Nanobody substitutions against an AbiEii/AbiGii family nucleotidyl transferase

A surface made of acidic loops and exposed prolines asks two things of a binder: polar partners for carboxylates and backbone groups that would otherwise stay in water, and close nonpolar packing against the proline rings. Such a site, where two loops meet helical residues, was presented by an Actinomycetes nucleotidyl transferase of the AbiEii/AbiGii toxin family. All structures and changes in binding described here were computational predictions, and none was measured.

Target sequence: MARTRTPRQALGEHFAEKLHALTRDYGDWPNTRVKDLVDLVLLIENGLAPDGELVDVCRHVFTVRATHALPEEIPDLPPRWDIDYPTQAQGLTNVPADLSSALGFVRDFWQRTIACDHGGRERH

Starting nanobody, numbered sequentially along the chain: QVQLQESGGGLVQAGGSLRLSCAASGSISTVQETGWYRQAPGKQRELLASITSDGKTNYADSVKDRFTISRDNAKNTVYLQINSLKPEDTAVYYCNSWPRFSSGTYRKYWGQGTQVTVSS

This is the structural model for those sequences.
Amino acid sequence: MARTRTPRQALGEHFAEKLHALTRDYGDWPNTRVKDLVDLVLLIENGLAPDGELVDVCRHVFTVRATHALPEEIPDLPPRWDIDYPTQAQGLTNVPADLSSALGFVRDFWQRTIACDHGGRERH
Amino acid sequence: QVQLQESGGGLVQAGGSLRLSCAASGSISTVQETGWYRQAPGKQRELLASITSDGKTNYADSVKDRFTISRDNAKNTVYLQINSLKPEDTAVYYCNSWPRFSSGTYRKYWGQGTQVTVSS
């Protein structure tokens, strides 16, 4: 019998997978994961907490995927996404309509999340 | 680091044309995509067109029939040809360059902008 995940674990794993896909360098192929940005906004709005547990989940997913390091900051996205993102966000009332607002929302969440991992440590 | 300089703006009659230039210098080998945008006073900046380092183009529907983006690799310059200009095209036009994620930078580079003013 397969083990069931808690709803909190499932949200964190979905976030980590979407973050990994969003921040991957696809080389000569265009990054077409525009919907992952929309999904990240929705996961946060569905109550995902910016905490050390989420950092641990993200670290695990990035280690298993082994394509790139966990980012300290979410990078800027390609210019063409200014056209592509509004199409994906159309009709979603709780999702920013423009790319810059959506990216800023996820960036703020990610910065708060990373800060939680370091806030309880006193090692110098 | 990449520096961008826009030029080619100015005052033009409705129906006229301009060719805008985005000249790049510095670490230009890291640039994977260049976009042309415009911003009118009190409005949000909007993407008009983009071109990748290998020449793939993308256009906003609102300008697809009137604007053409192109590149000259020898001059490290991306052009925006803007035709059949209307008064509502009046704006500051900006270019940006998007570096490859593996380049060690997290931000696009922006030019200072060039003014286009279309009179009737």
């Amino acid at each position: 019998m397969a083990r069931t995940r808690t709803p909190r674990q499932a949200l964190g794993e979905h976030f980590a997978e979407k973050l990994h896909a969003l921040t991957r360098d696809y080389g000569d192929w265009p990054n077409t994961r525009v919907k992952d940005l929309v999904d990240l906004v929705l996961l946060i709005e569905n109550g995902l907490a910016p905490d050390g547990e989420l950092v641990d989940v993200c670290r695990h997913v990035f280690t298993v995927r082994a394509t790139h390091a966990l980012p300290e900051e979410i990078p800027d996205l390609p210019p063409r996404w200014d056209i592509d993102y509004p199409t994906q966000a159309q009709g979603l009332t709780n999702v920013p309509a423009d790319l810059s607002s959506a990216l800023g929302f996820v960036r703020d969440f990610w910065q708060r999340t990373i800060a939680c991992d370091h806030g309880g440590r006193e090692r110098h | 680091q990449v520096q961008l300089q826009e030029s080619g703006g100015g005052l033009v009659q409705a129906g006229g044309s301009l060719r805008l230039s985005c000249a790049a210098s510095g670490s230009i080998s890291t640039v994977q995509e260049t976009g042309w945008y415009r911003q009118a006073p009190g409005k949000q900046r909007e993407l008009l067109a983009s071109i990748t380092s290998d020449g793939k183009t993308n256009y906003a529907d609102s300008v697809k029939d009137r604007f053409t983006i192109s590149r000259d690799n020898a001059k490290n310059t991306v052009y925006l040809q803007i035709n059949s200009l209307k008064p509502e095209d009046t704006a500051v036009y900006y270019c940006n360059s998007w570096p490859r994620f593996s380049s060690g930078t997290y931000r696009k580079y922006w030019g200072q902008g060039t003014q286009v003013t279309v009179s009737s």

At the start, the binder's CDR3 lay along the target loop from Glu73 to Pro78, with Trp98 against target Asp76 through Pro79. Binder Glu33 and framework residues Tyr37 and Leu47 met the helix at target Pro79 to Ile83. All substitutions were in the binder, and each trial was built on and compared with the best design so far.

Trial 1, p.Tyr59Ala/p.Arg107Tyr, scored far below the starting design. Binder Tyr59 in CDR2 had only grazed target Ile83, while binder Arg107 in CDR3 had formed a salt bridge with target Glu73, despite lying near the target's own Arg107. Tyrosine could not supply that charge, but the variant had no reliable pose in which to check the consequences.

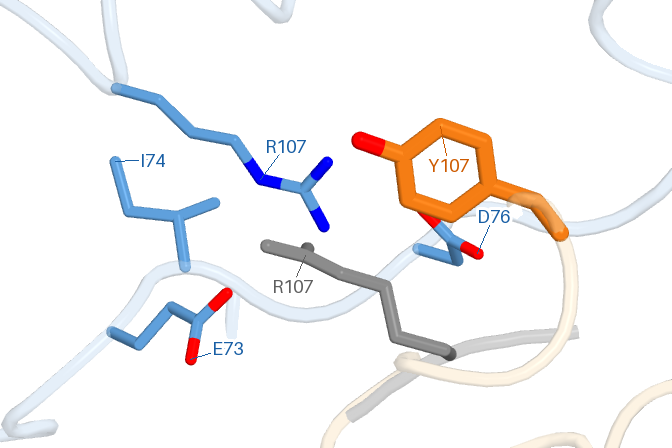
Binder p.Arg107Tyr overlaid on the earlier pose near target Glu73, Asp76 and Arg107, with the old side chain gray, the new one orange and target residues blue. Here and below, any dashes link polar atoms that lie close in one sampled model; the description keeps to bonds found in a majority of the models.

In trial 2, p.Gly35Ile/p.Phe101Leu/p.Tyr106His was strongly disfavored by the calculation, and the binder's position became uncertain. Binder Phe101 had rested on target Thr23, Arg24 and Pro75, and Tyr106 on target Glu73 and Pro75. Shrinking both may have weakened that packing, while a branched side chain at binder position 35 may have crowded target Pro79.

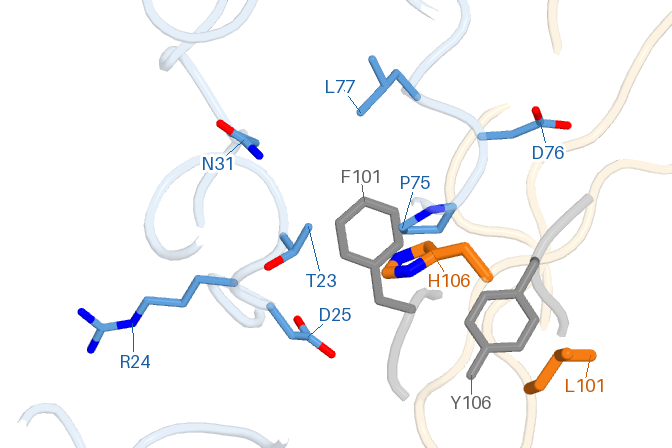
Binder p.Tyr106His and p.Phe101Leu overlaid on the earlier pose near target Thr23, Arg24 and Pro75.

With p.Gln32His/p.Glu33Tyr in trial 3, predicted affinity fell sharply. These CDR1 residues had hydrogen-bonded to the target backbone, Gln32 at Gly27 and Glu33 at Arg80. Rigid rings might not reach the same partners, although no dependable complex emerged to show this.

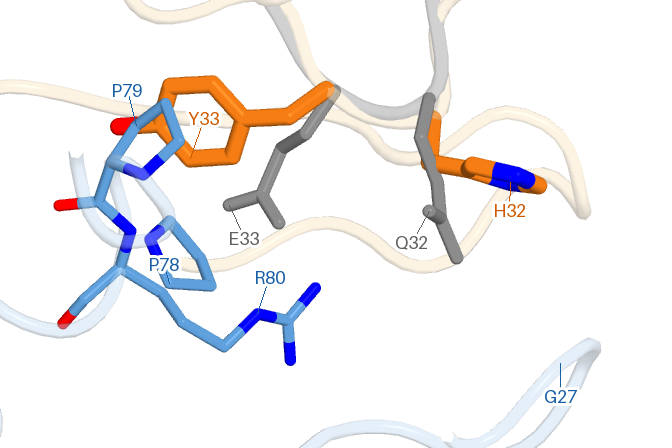
Binder p.Glu33Tyr and p.Gln32His overlaid on the earlier pose near target Gly27, Pro79 and Arg80.

Trial 4, p.Gln32Leu/p.Lys56Arg, scored above the starting design and was carried forward. Leu32 gave up the hydrogen bond to target Gly27, and Arg56 in CDR2 brushed target Asp28 where lysine had brushed Pro30. These contacts hardly explained the gain. It may have come from resettling elsewhere, as binder Trp98 reached target Trp29 and binder Tyr106 traded packing on target Glu73 for a hydrogen bond to Asp25.

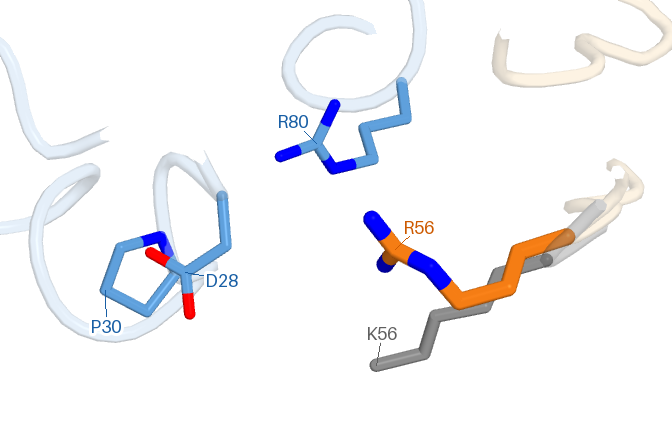
Binder p.Lys56Arg with target Asp28, Pro30 and Arg80.

For trial 5, p.Arg100Pro/p.Arg107Lys was predicted to be severely damaging and left the binder without a trustworthy placement. Binder Arg100 had made a salt bridge with target Asp25, whereas binder Arg107 by then only skimmed target Asp76. Proline, which removed a charge and restricted the CDR3 backbone, was the likelier cause.

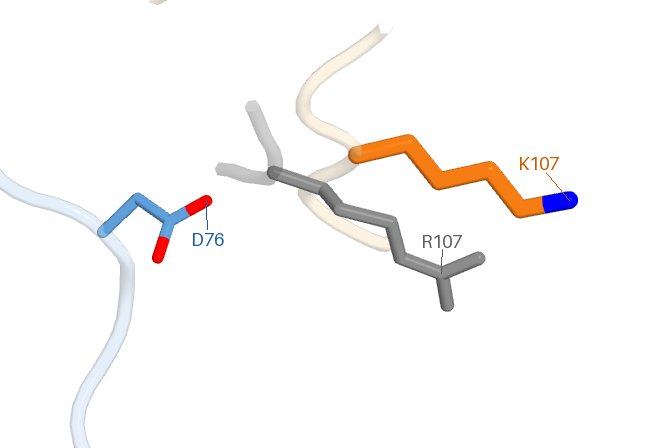
Binder p.Arg107Lys beside target Asp76.

Trial 6, p.Gly35Leu/p.Asn96Gly, scored far below the best design so far. Both original residues had sat at the edge of contact with target Pro79. Leucine may have filled space the proline needed, and glycine may have loosened the base of CDR3, but the pose was too uncertain to tell.

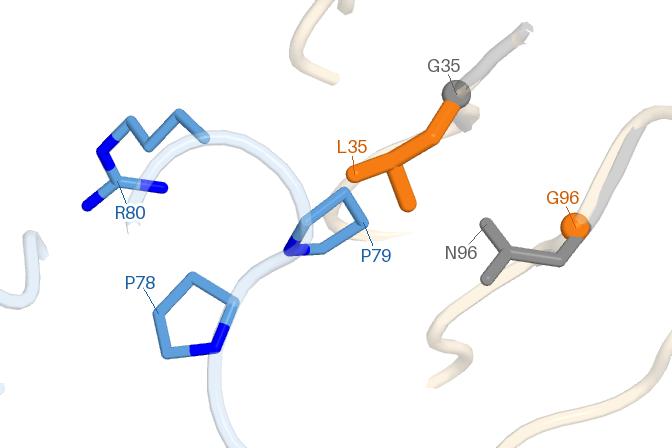
Binder p.Gly35Leu and p.Asn96Gly overlaid on the earlier pose near target Pro78, Pro79 and Arg80.

In trial 7, the calculation heavily disfavored p.Asn58Tyr/p.Ser102Pro/p.Lys108Tyr and found no convincing complex. Binder Asn58 had packed on target Arg80, and Ser102 had no lasting contact. Binder Lys108 had paired with target Asp82 and hydrogen-bonded to the backbone of target Leu77, so losing its charge was a plausible cost, alongside a stiffer CDR3.

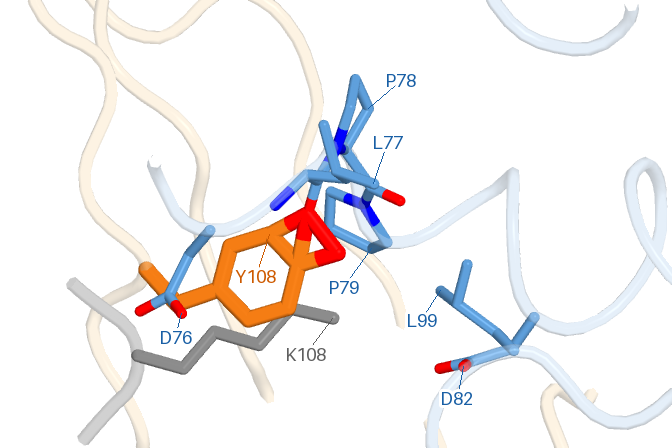
Binder p.Lys108Tyr with target Asp76, Leu77, Pro79 and Asp82.

With p.Ile28Asp/p.Lys108Arg in trial 8, predicted affinity rose, and both substitutions were kept. Binder position 28 made no steady contact before or after. Arg108 preserved lysine's bonds to target Asp76, Leu77 and Asp82 and added a hydrogen bond to the backbone of target Pro78. A guanidinium group can donate to several oxygens at once, which probably suited this loop, though the substitution was not tested alone.

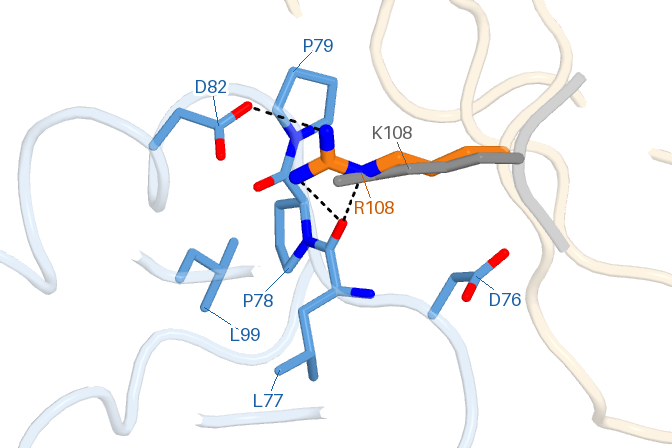
Binder p.Lys108Arg with target Asp76, Leu77, Pro78 and Asp82.

Trial 9, p.Leu32Tyr/p.Trp98Leu, was predicted to be highly damaging. Binder Leu32 had packed on target Asp28, while Trp98 had covered target Pro30 and Asp76 through Pro79 and hydrogen-bonded to the Asp76 backbone. The binder moved, placing Tyr32 on target Ser101, Gly104 and Phe105, and Leu98 on target Pro96 and Phe105. Leucine has neither the indole's broad face nor its hydrogen-bond donor, which suggested that an anchor had been lost.

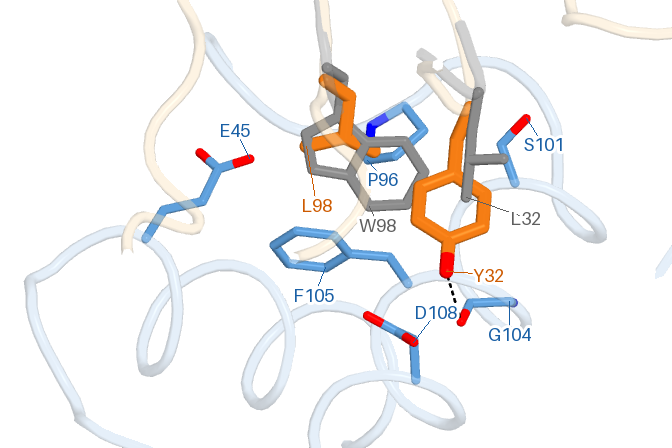
Binder p.Trp98Leu and p.Leu32Tyr near target Pro96, Ser101, Gly104 and Phe105, with the old binder overlaid on the new pose.

In trial 10, p.Asn96Trp/p.Tyr106Lys scored far below the best design so far, with no credible pose. Binder Tyr106 had linked the two target loops, hydrogen-bonding to Asp25 and the Gly27 backbone while resting on Pro75. Lysine may have replaced it poorly, or the bulky Trp96 may have obstructed target Pro79.

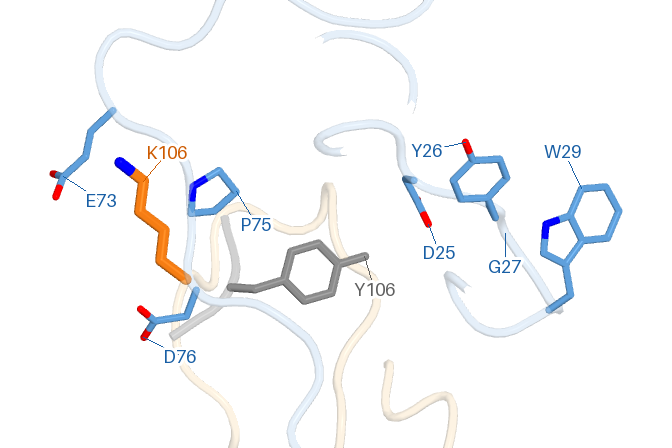
Binder p.Tyr106Lys with target Asp25, Gly27, Pro75 and Asp76.

For trial 11, p.Leu32Lys/p.Gly35Ala, predicted affinity fell steeply. Lys32 exchanged packing on target Asp28 for a salt bridge with Asp25, and Ala35 packed on target Pro79. However, binder Glu33 lost its hydrogen bond to the target Arg80 backbone, and binder Tyr106 lost its bond to target Asp25. Even a methyl group beside the proline may have displaced the helix, or the lysine may have competed for the aspartate.

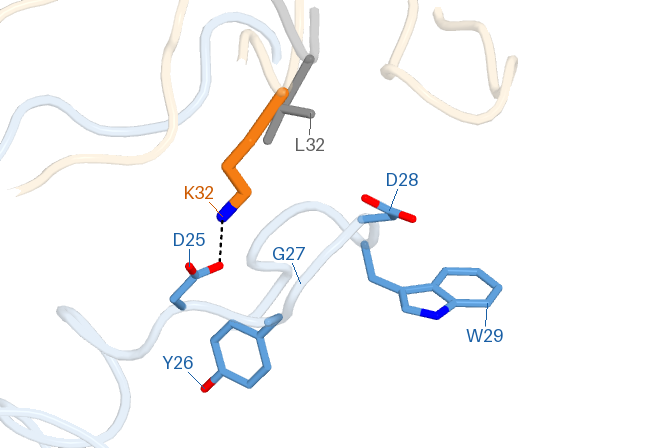
Binder p.Leu32Lys with target Asp25, Gly27 and Asp28.

Trial 12, p.Ser50Arg/p.Gly104Leu, was strongly disfavored, and the binder could not be placed with confidence. Binder Ser50 had lain just within reach of target Arg80, so arginine there risked crowding and repulsion. Binder Gly104 had bordered target Asp25, where leucine offered the carboxylate no partner and may have strained the loop.

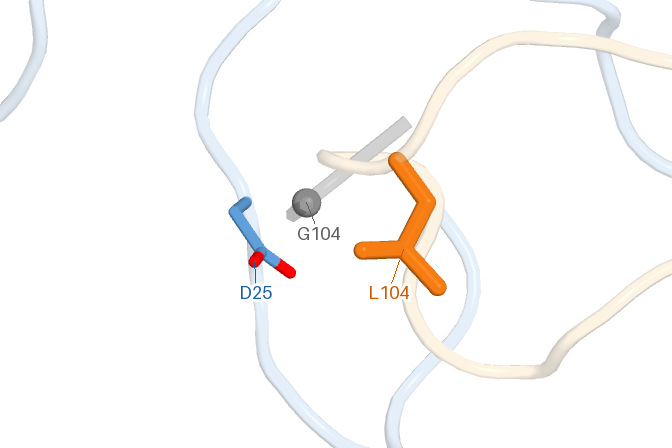
Binder p.Gly104Leu overlaid on the earlier pose beside target Asp25.

In trial 13, p.Leu32Tyr/p.Glu33Arg was predicted to be very damaging and yielded no reliable structure. Binder Leu32 had touched target Asp28, and Glu33 had held target Arg80 by both a salt bridge and a hydrogen bond to its backbone. Reversing that charge probably turned attraction into repulsion, though tyrosine may also have contributed.

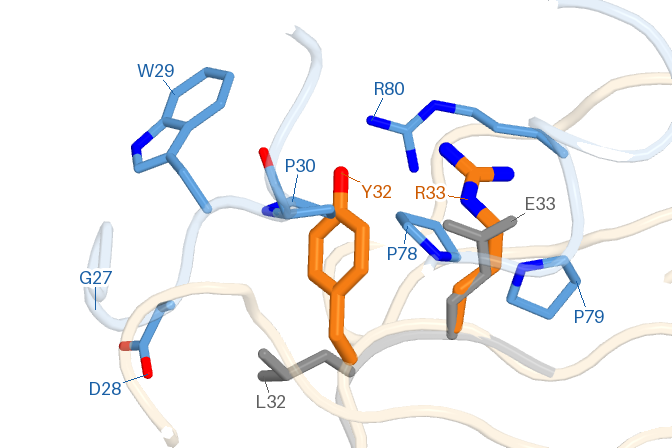
Binder p.Glu33Arg and p.Leu32Tyr overlaid on the earlier pose near target Asp28, Pro79 and Arg80.

Trial 14, p.Leu32Phe/p.Arg107Met, scored below the best design so far. Phe32 lost leucine's packing on target Asp28, and Met107 kept only a glancing contact with target Asp76, no longer reaching Glu73. Binder Arg56 gained a salt bridge with target Asp28, which evidently did not compensate. Removing a positive charge near the acidic loop may have mattered, but the contacts gave no clear explanation.

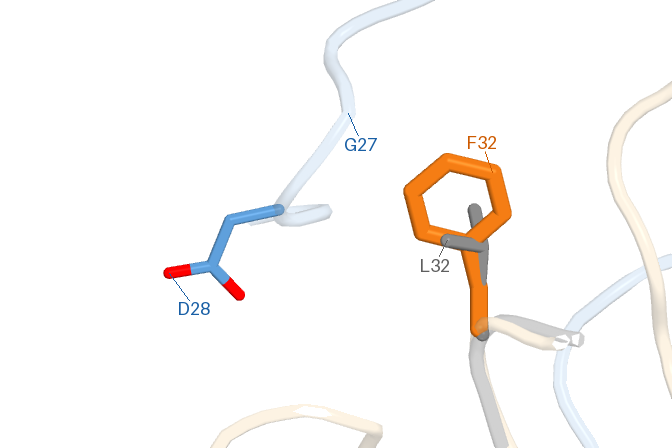
Binder p.Leu32Phe with target Gly27 and Asp28.

With p.Glu33Lys/p.Trp98Tyr/p.Arg100Gln in trial 15, predicted affinity fell drastically and no pose was dependable. The substitutions put a positive charge beside target Arg80, shrank the ring lying on target Pro78 and Pro79, and neutralized the partner of target Asp25. Any of these could have been responsible.

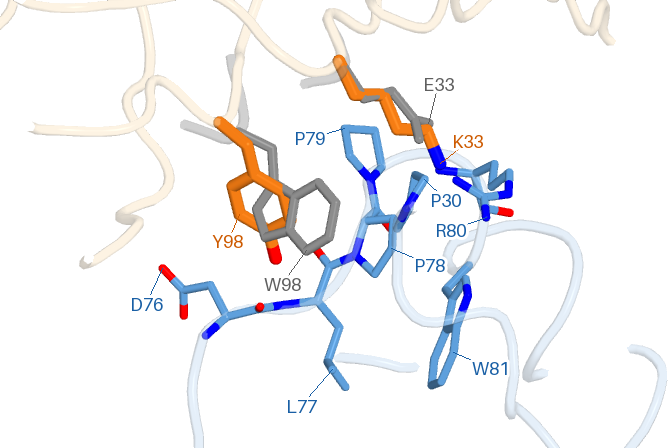
Binder p.Trp98Tyr and p.Glu33Lys overlaid on the earlier pose near target Asp76, Pro78, Pro79 and Arg80.

For trial 16, p.Gly35Tyr/p.Tyr106Met scored far below the best design so far, and its placement was unresolved. Methionine could not reproduce the hydroxyl's hydrogen bonds to target Asp25 and Gly27. Tyr35 again added bulk beside target Pro79, consistent with a need for open space there.

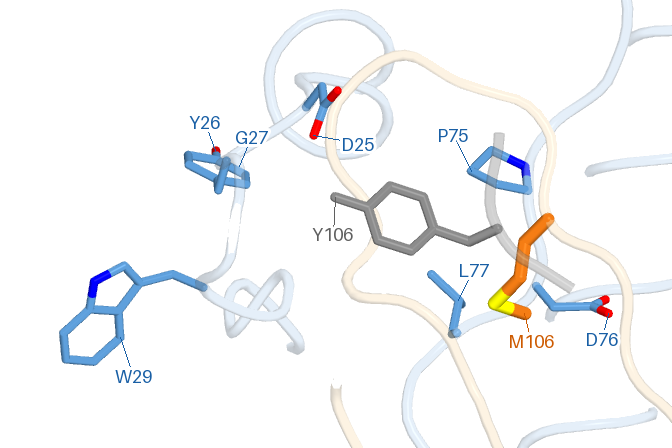
Binder p.Tyr106Met overlaid on the earlier pose near target Asp25, Gly27 and Pro75.

In trial 17, p.Leu32Lys/p.Arg56Trp was markedly disfavored by the calculation. Lys32 again paired with target Asp25 and also bonded to the Gly27 backbone, while Trp56 packed on target Pro30 and Arg80 where arginine had made only light contact. Binder Arg100 lost its own salt bridge to target Asp25. Both Lys32 variants thus displaced an existing partner of that aspartate, suggesting competition for it.

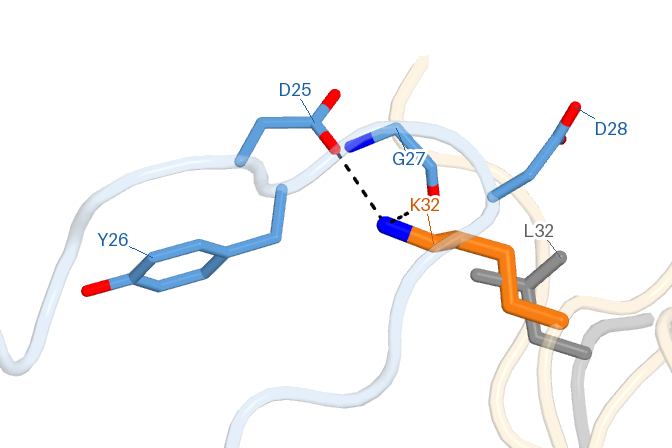
Binder p.Leu32Lys with target Asp25, Tyr26, Gly27 and Asp28.

Trial 18, p.Val31Ile/p.Asn58Phe/p.Tyr106Ser, was predicted to be advantageous and was retained. Binder position 31 stayed out of steady contact. Phe58 packed on target Arg80 and Ile83, which asparagine had only grazed, plausibly matching their aliphatic surfaces. Ser106 gave up target Asp25 and Gly27 but hydrogen-bonded to target Glu73 and, through its backbone, target Arg107, while keeping the backbone pairing with target Asp76. A ring was therefore dispensable at position 106, although credit could not be divided among the substitutions.

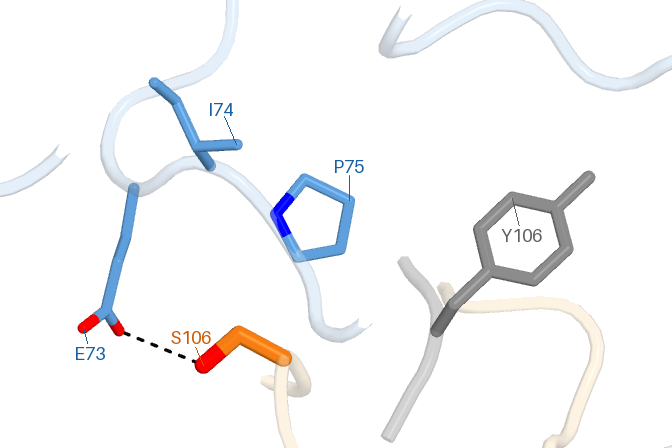
Binder p.Tyr106Ser near target Glu73, Ile74 and Pro75, with the old binder overlaid on the new pose.

That design was the best overall, scoring far above the start with a confidently predicted interface. It carried p.Ile28Asp/p.Val31Ile/p.Gln32Leu/p.Lys56Arg/p.Asn58Phe/p.Tyr106Ser/p.Lys108Arg.

Final nanobody: QVQLQESGGGLVQAGGSLRLSCAASGSDSTILETGWYRQAPGKQRELLASITSDGRTFYADSVKDRFTISRDNAKNTVYLQINSLKPEDTAVYYCNSWPRFSSGTSRRYWGQGTQVTVSS

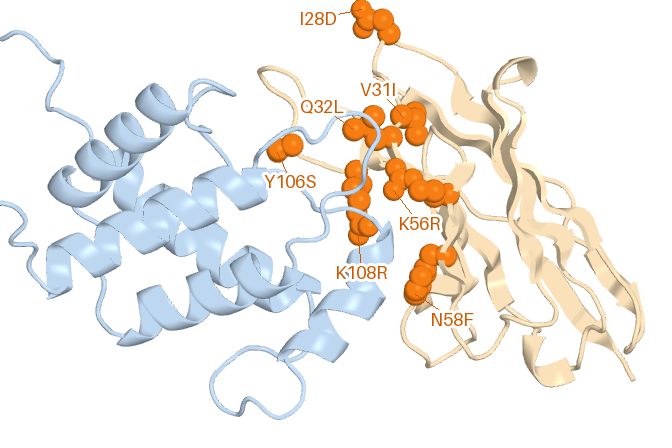
The whole final complex, with the target pale blue, the binder pale orange and side chains that differ from the start as orange spheres.

The predictions favored a binder that paired backbone to backbone with target Asp76 and laid Trp98 across target Leu77 to Pro79. Around that core, they favored arginines at binder positions 100, 107 and 108, facing target Asp25, Glu73 and Asp82, with Arg56 at the backbone of target Asp28. A hydroxyl-bearing residue suited binder position 106. The target helix was best served by binder Glu33 at Arg80, Tyr37 at Asp82, and nonpolar Leu47 and Phe58 over Arg80 and Ile83.

The calculations argued against anything larger than glycine at binder position 35, positive charge at 33 or 50 near target Arg80, a smaller side chain at 98, lysine or aromatic residues at 32, and prolines at 100 or 102. Because every trial combined substitutions, each of these preferences remained an inference about predicted binding.